A phenylalanine on one helix of the target stood at the centre of this site, with nonpolar neighbours on one side and a lysine and an arginine on the other. The target was the J domain of the co-chaperone HscB from Buchnera aphidicola subsp. Acyrthosiphon pisum, and the binder was an 80-residue minibinder.

Target sequence: NYFTLFDLPRKFNIDKKLLSQNFYKLQLKFHPDLFINDSESKKKIILEKSIQINKGYKTLKNFLNRAIYFLCL

Starting binder: DLRREARREYRELRRELLRVRFPEVRRKFMELLGDIAAAYLDPDSDDRATDEVYIAVLRLLRRMLRRRVREARRAAEASQ

Backbone model:
């Protein structure tokens, strides 16, 4: 889930600074441009991870979306 | 006045929650309600919701509580 993805406790009240820091670390690690010369299978895995990272950040950053996500876990 | 409506919505939800007769459901939702309210009320938070968004979340929580209570009641009846 997104809390594990960003190394955050599974609680509604999140540390927004830590979320942002962990998001940027993950972006730097999994940016598709870093893997342009790798195999198509690896590029697909990296792209899927990048999409997950971005979607997770947008979900947890927003109060309403976080509440919806948290309640459906 | 949305602030007055938000306080009313919170009080009504809390009152309903305190009457829930399934302790684990009551405990889980009390903790969640407290966390949501604290995030909304924190003057130093960059995570503050608008009054409208907060009210929407409280109403969602109330609907989910009612669903969870129904599920707990059905499970209790099935074990008799």

All structures and outcomes here came from comparing computed models of the interface, and none was measured.

That phenylalanine, F63, initially touched the binder's I36 on helix 2, V57 on helix 3 and A49 in the loop between them. Helix 2 also covered target F12, F70 and L71, helix 3 ran along target L64, A67, I68 and L71, and the loop's D47 paired with target K16 and R66. Each variant was made from the best design so far, the baseline, and judged against it.

## Variant 1: L61M

Think of L61M as a predicted upgrade to binding. On binder helix 3, the leucine had rested against target L71, and methionine did the same. Its longer, more flexible chain may have fitted that surface more comfortably, though the unchanged contacts did not explain the gain. L61M was carried forward.

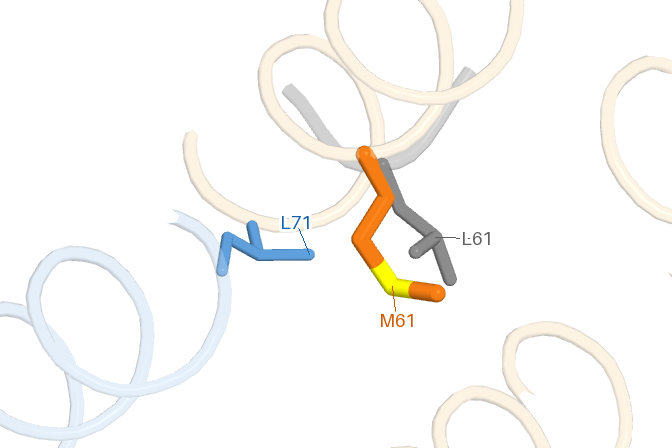
L61M beside target L71, with the old side chain in gray, the new one in orange and the target in blue. In every panel, a dashed line is a polar contact in that particular model; the text counts only contacts that most of the models share.

## Variant 2: A49L

The computed outcome for A49L, set against the baseline, was a loss. The small loop alanine had sat against target F63, whereas the leucine variant could not be placed reliably on the target. I suspect there was too little room for a larger, branched side chain. Alanine stayed.

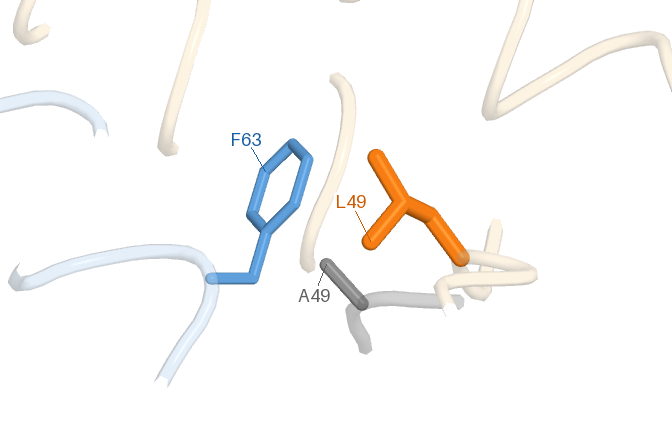
A49L in the binder loop, with target F63.

## Variant 3: A49P

Consider A49P, which raised the predicted affinity above the baseline. Proline kept the contact with target F63, and binder A39 and V53 now reached that ring too, while binder L60 and M61 lost touch with target L71. Proline is compact and restricts the backbone, so it may have held the loop in a shape that gathered the binder around F63. The baseline became A49P/L61M.

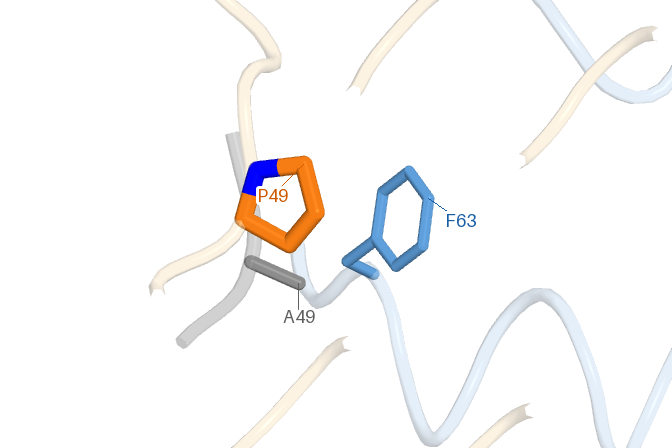
A49P next to target F63.

## Variant 4: D35L

With D35L present, the binder's modelled hold loosened sharply. The aspartate on helix 2 had lain against target F12 and made a backbone hydrogen bond to target N13. Leucine left no trustworthy arrangement to inspect, but the result suggested that this spot beside a target loop suited a small polar group despite the nearby ring. The mutation was dropped.

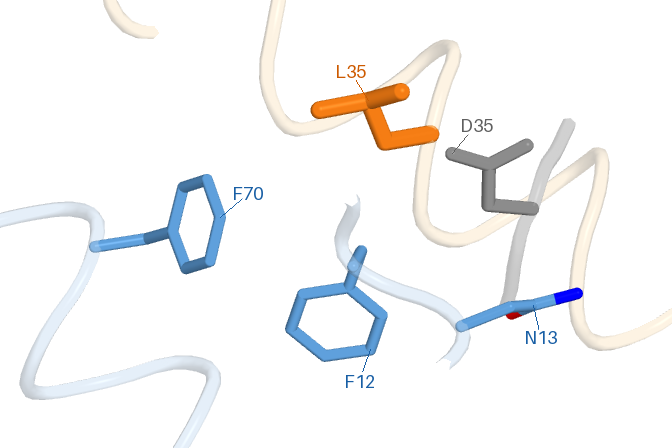
D35L with target F12, N13 and F70.

## Variant 5: I36E

The takeaway for I36E was that predicted binding deteriorated. Glutamate on helix 2 still touched target F12 and F63, as isoleucine had, but binder A39 came away from F63. Taking a carboxylate out of water and placing it between aromatic rings is costly, which probably accounted for the decline. Isoleucine was retained.

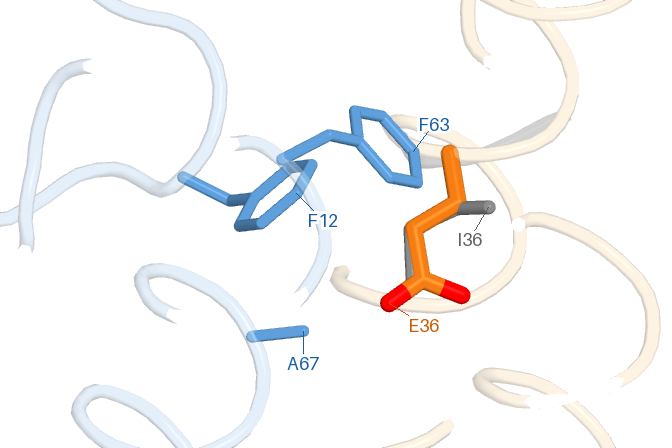
I36E among target F12, F63 and A67.

## Variant 6: D35I

D35I amounted to a large downgrade in computed binding. Where aspartate had met target F12 and N13, isoleucine gave no dependable model of the complex. As with leucine, a nonpolar side chain seemed a poor substitute at this point on helix 2, and the baseline kept D35.

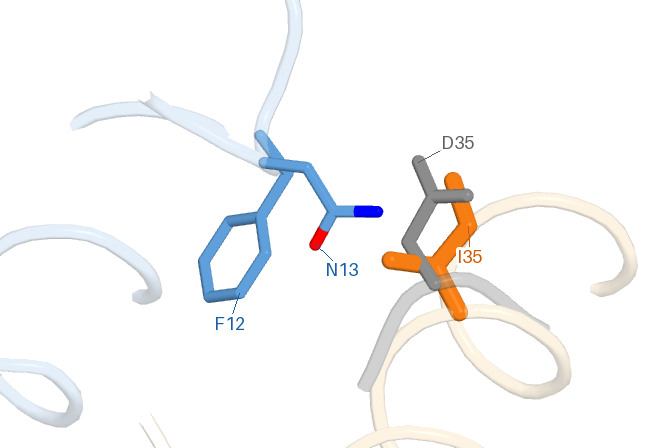
D35I alongside target F12 and N13.

## Variant 7: P49F

For P49F, the predicted result relative to the baseline was a heavy loss. Proline had nestled against target F63, and with phenylalanine the docking became uncertain. Aromatic rings can pair well given space, but this one probably crowded the contact while also removing proline's restraint on the loop. Proline remained.

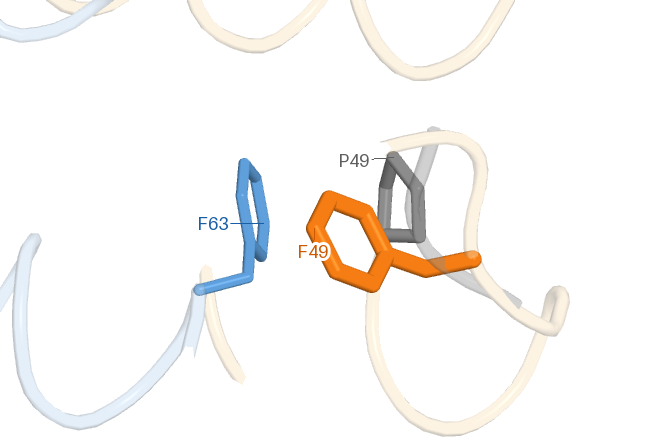
P49F and target F63.

## Variant 8: D47Q

Take D47Q, which lowered the expected affinity. The loop aspartate had formed salt bridges with target K16 and R66. Glutamine touched target N13, I14 and K16 and hydrogen-bonded to R66 and the I14 backbone, while binder V57 lost target A67. These neutral contacts apparently could not repay the lost charge pairing, so D47 stayed.

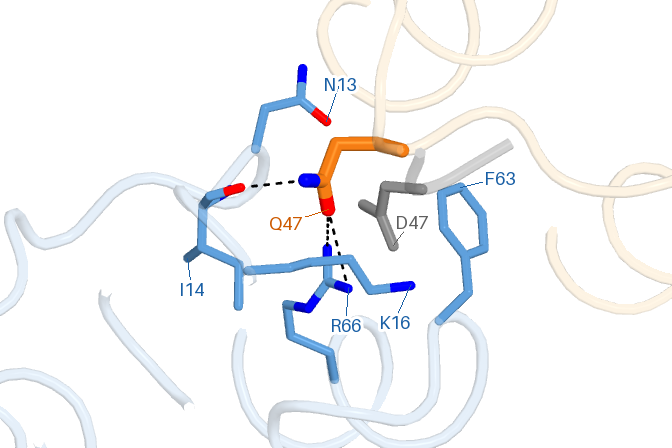
D47Q with target N13, I14, K16, F63 and R66.

## Variant 9: V69A

With V69A in place, the predicted grip on the target was about the same. Neither residue at this helix 3 position made a lasting target contact, which likely explained the indifference. Binder V57 slipped off target A67 here as well, suggesting that this contact alone mattered little. The baseline did not change.

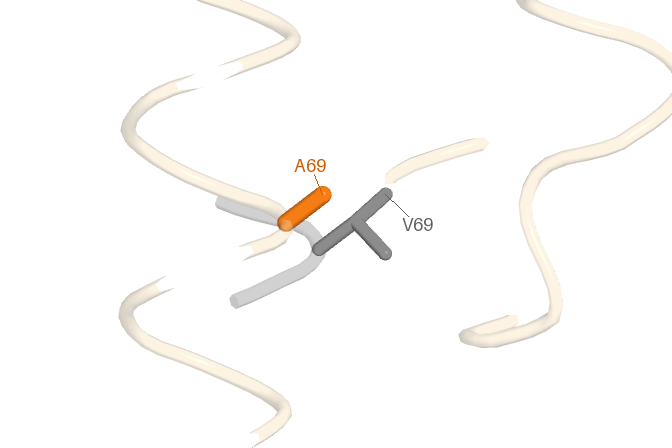
V69A on the binder, with no target residue near enough to be drawn.

## Variant 10: D47G

The upshot of D47G was weaker modelled binding. Glycine only grazed target K16 and F63, the salt bridges to K16 and R66 were gone, and binder V57 again left target A67. Losing the charge was the likeliest cause, perhaps compounded by a floppier loop. It was not kept.

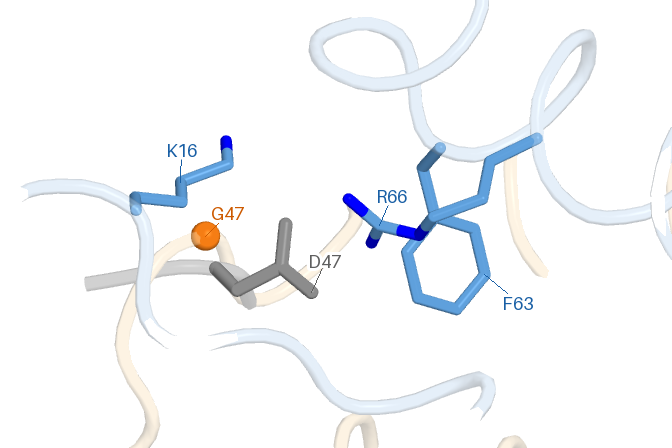
D47G near target K16, F63 and R66.

## Variant 11: V57Y

Think of V57Y as a severe downgrade to predicted binding. The valine on helix 3 had fitted among target F63, L64 and A67, and the tyrosine variant found no convincing placement. A large phenol ring in so snug a space would plausibly push the helices apart. Valine stayed.

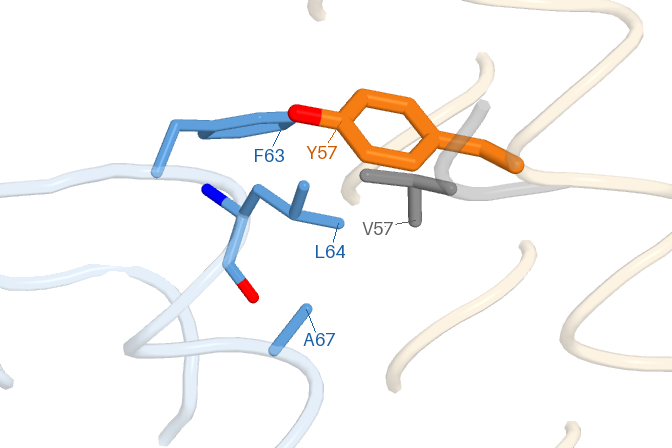
V57Y facing target F63, L64 and A67.

## Variant 12: P49W

Compared with the baseline, the computed outcome for P49W was a large loss. Proline's contact with target F63 gave way to a complex too uncertain to interpret. Leucine, phenylalanine and tryptophan had now all fared poorly at this loop position, which pointed to a size limit. P49 was retained.

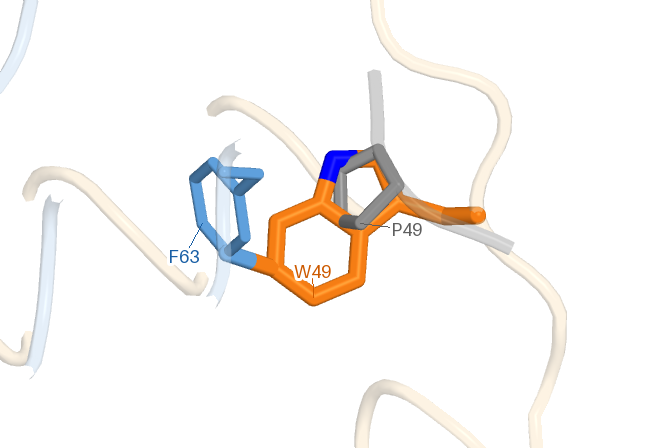
P49W beside target F63.

## Variant 13: D47K

Consider D47K, for which predicted affinity fell below the baseline. Lysine made only glancing contact with target I14 and F63, and the salt bridges disappeared. Target K16 and R66 might have repelled it, but neutral replacements had also lost ground, so the missing negative charge was the simplest common explanation. The aspartate was kept.

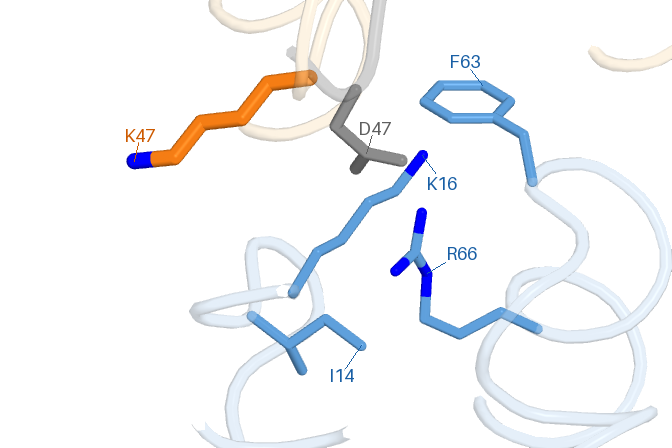
D47K with target I14, K16, F63 and R66.

## Variant 14: D46E

With D46E, the binder's expected hold was essentially unchanged. In this baseline the loop aspartate merely brushed target K16, and glutamate did no more. The swap preserved the charge, and the extra reach seemed to offer nothing. The baseline stayed A49P/L61M.

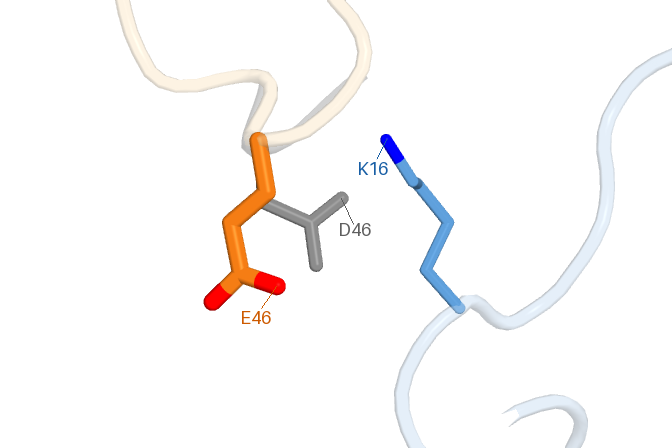
D46E near target K16.

## Variant 15: K28I

The takeaway for K28I was that computed binding held steady. The lysine on helix 2 had hydrogen-bonded to the backbone of target L71 and L73, whereas isoleucine made no consistent contact. Elsewhere, binder E31 gained a salt bridge with target K11, binder L60 and M61 regained target L71, and binder V53 lost target F63. The gains and losses may have cancelled, and K28I was not adopted.

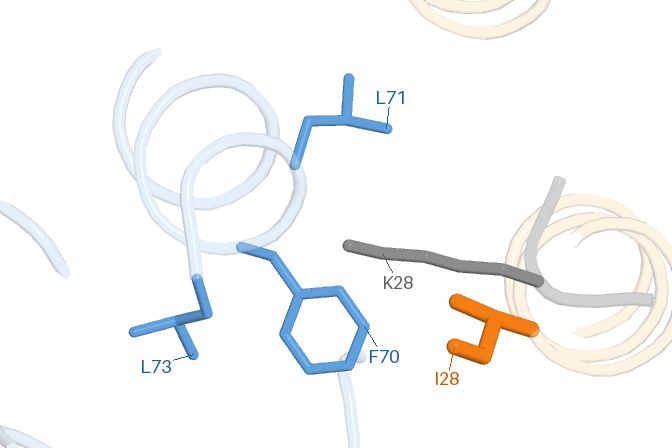
K28I with target F70, L71 and L73.

## Variant 16: K28F

K28F came out as an upgrade to predicted binding. Phenylalanine gave up lysine's hydrogen bonds to the target backbone and settled against target F70. Binder V53 picked up target L64, and binder L60 and M61 returned to target L71. Isoleucine had restored those L71 contacts without a net gain, so the new pairing of rings was the more likely source of the benefit. The baseline became K28F/A49P/L61M.

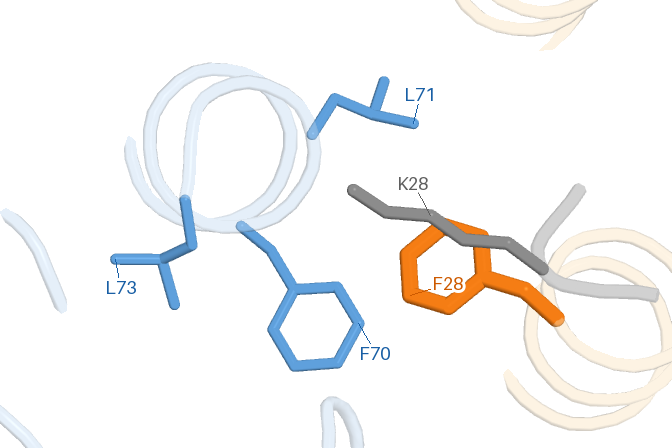
K28F with target F70, L71 and L73.

## Variant 17: D35L

Against the updated baseline, the modelled outcome for D35L was a steep loss. This time the contacts could be read: leucine still touched target F12, but lost both the packing and the backbone hydrogen bond with target N13. Binder M64 also parted from target L71. A backbone bond needs no particular side chain, so I infer that aspartate helped maintain the local geometry for it. D35 stayed.

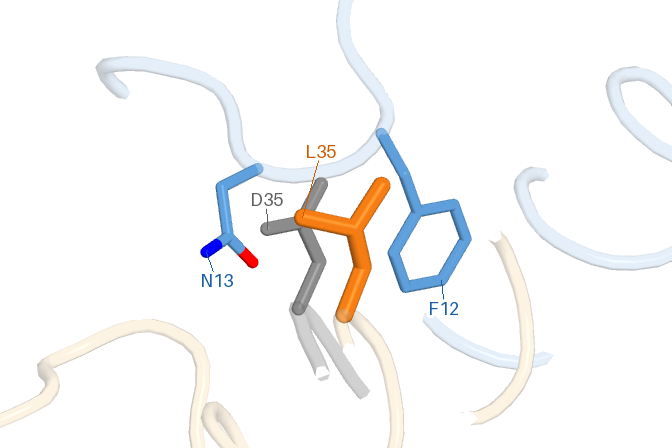
D35L beside target F12 and N13.

## Variant 18: L32T

Take L32T, which neither raised nor lowered the predicted affinity appreciably. Leucine on helix 2 had spanned target F12, F70 and L71, while threonine reached only F70. Binder F29 also lost target L71, and binder A39 lost target F63. The contacts did not explain why this thinner packing was tolerated. The baseline kept leucine.

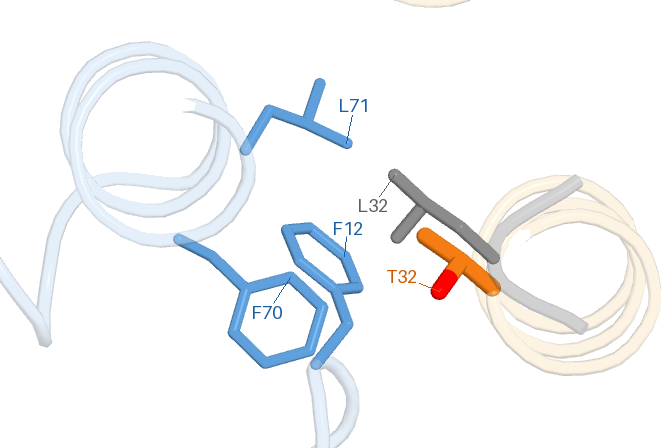
L32T among target F12, F70 and L71.

## Variant 19: D47Q

With D47Q added to the baseline carrying F28, the computed hold loosened. Glutamine again lay against target N13, I14 and K16, with hydrogen bonds to R66 and the I14 backbone replacing the salt bridges to K16 and R66. The apparent preference for a negative charge thus held in both backgrounds, and the mutation was discarded.

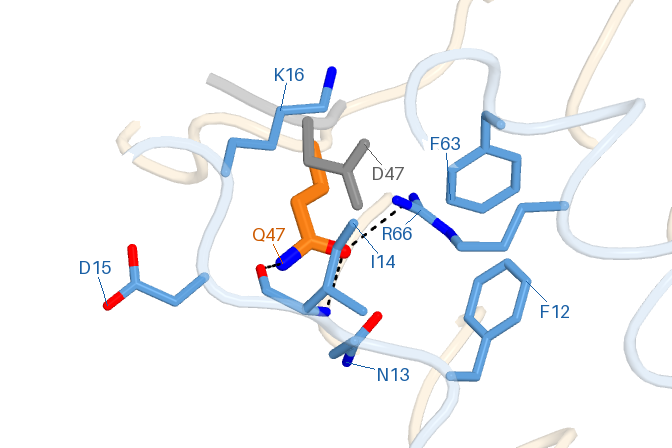
D47Q with surrounding target residues, including N13, I14, K16 and R66.

## What the target wants

The best design was K28F/A49P/L61M, which was predicted to bind far better than the start and had a confidently modelled interface.

Final binder: DLRREARREYRELRRELLRVRFPEVRRFFMELLGDIAAAYLDPDSDDRPTDEVYIAVLRLMRRMLRRRVREARRAAEASQ

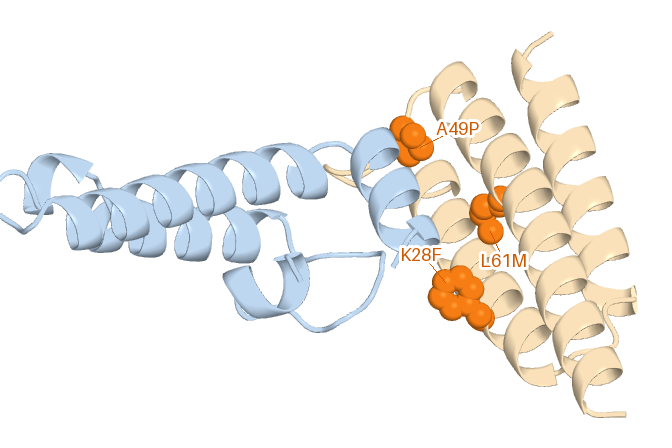
The whole final complex, with the target in pale blue, the binder in pale orange and the side chains that differ from the start as orange spheres.

The predictions favored close, nonpolar packing around target F63. On the binder, that meant a compact residue at 49, with proline ahead of alanine, a small hydrophobe such as valine at 57, and isoleucine rather than a charged residue at 36. Toward target F70 and L71, they favored an aromatic ring at binder position 28 and methionine at 61. Binder F29, A39, V53, L60 and M64 completed this surface, though none was varied.

The polar side of the interface rested on the binder's aspartates at 35, beside target F12 and N13, and at 47, paired with target K16 and R66. Binder positions 32, 46 and 69 each tolerated the one substitution tried. The changes to avoid, by these predictions, were bulky side chains at 49 or 57, branched hydrophobes at 35, an acid at 36, and loss of the negative charge at 47, even when the replacement made new contacts.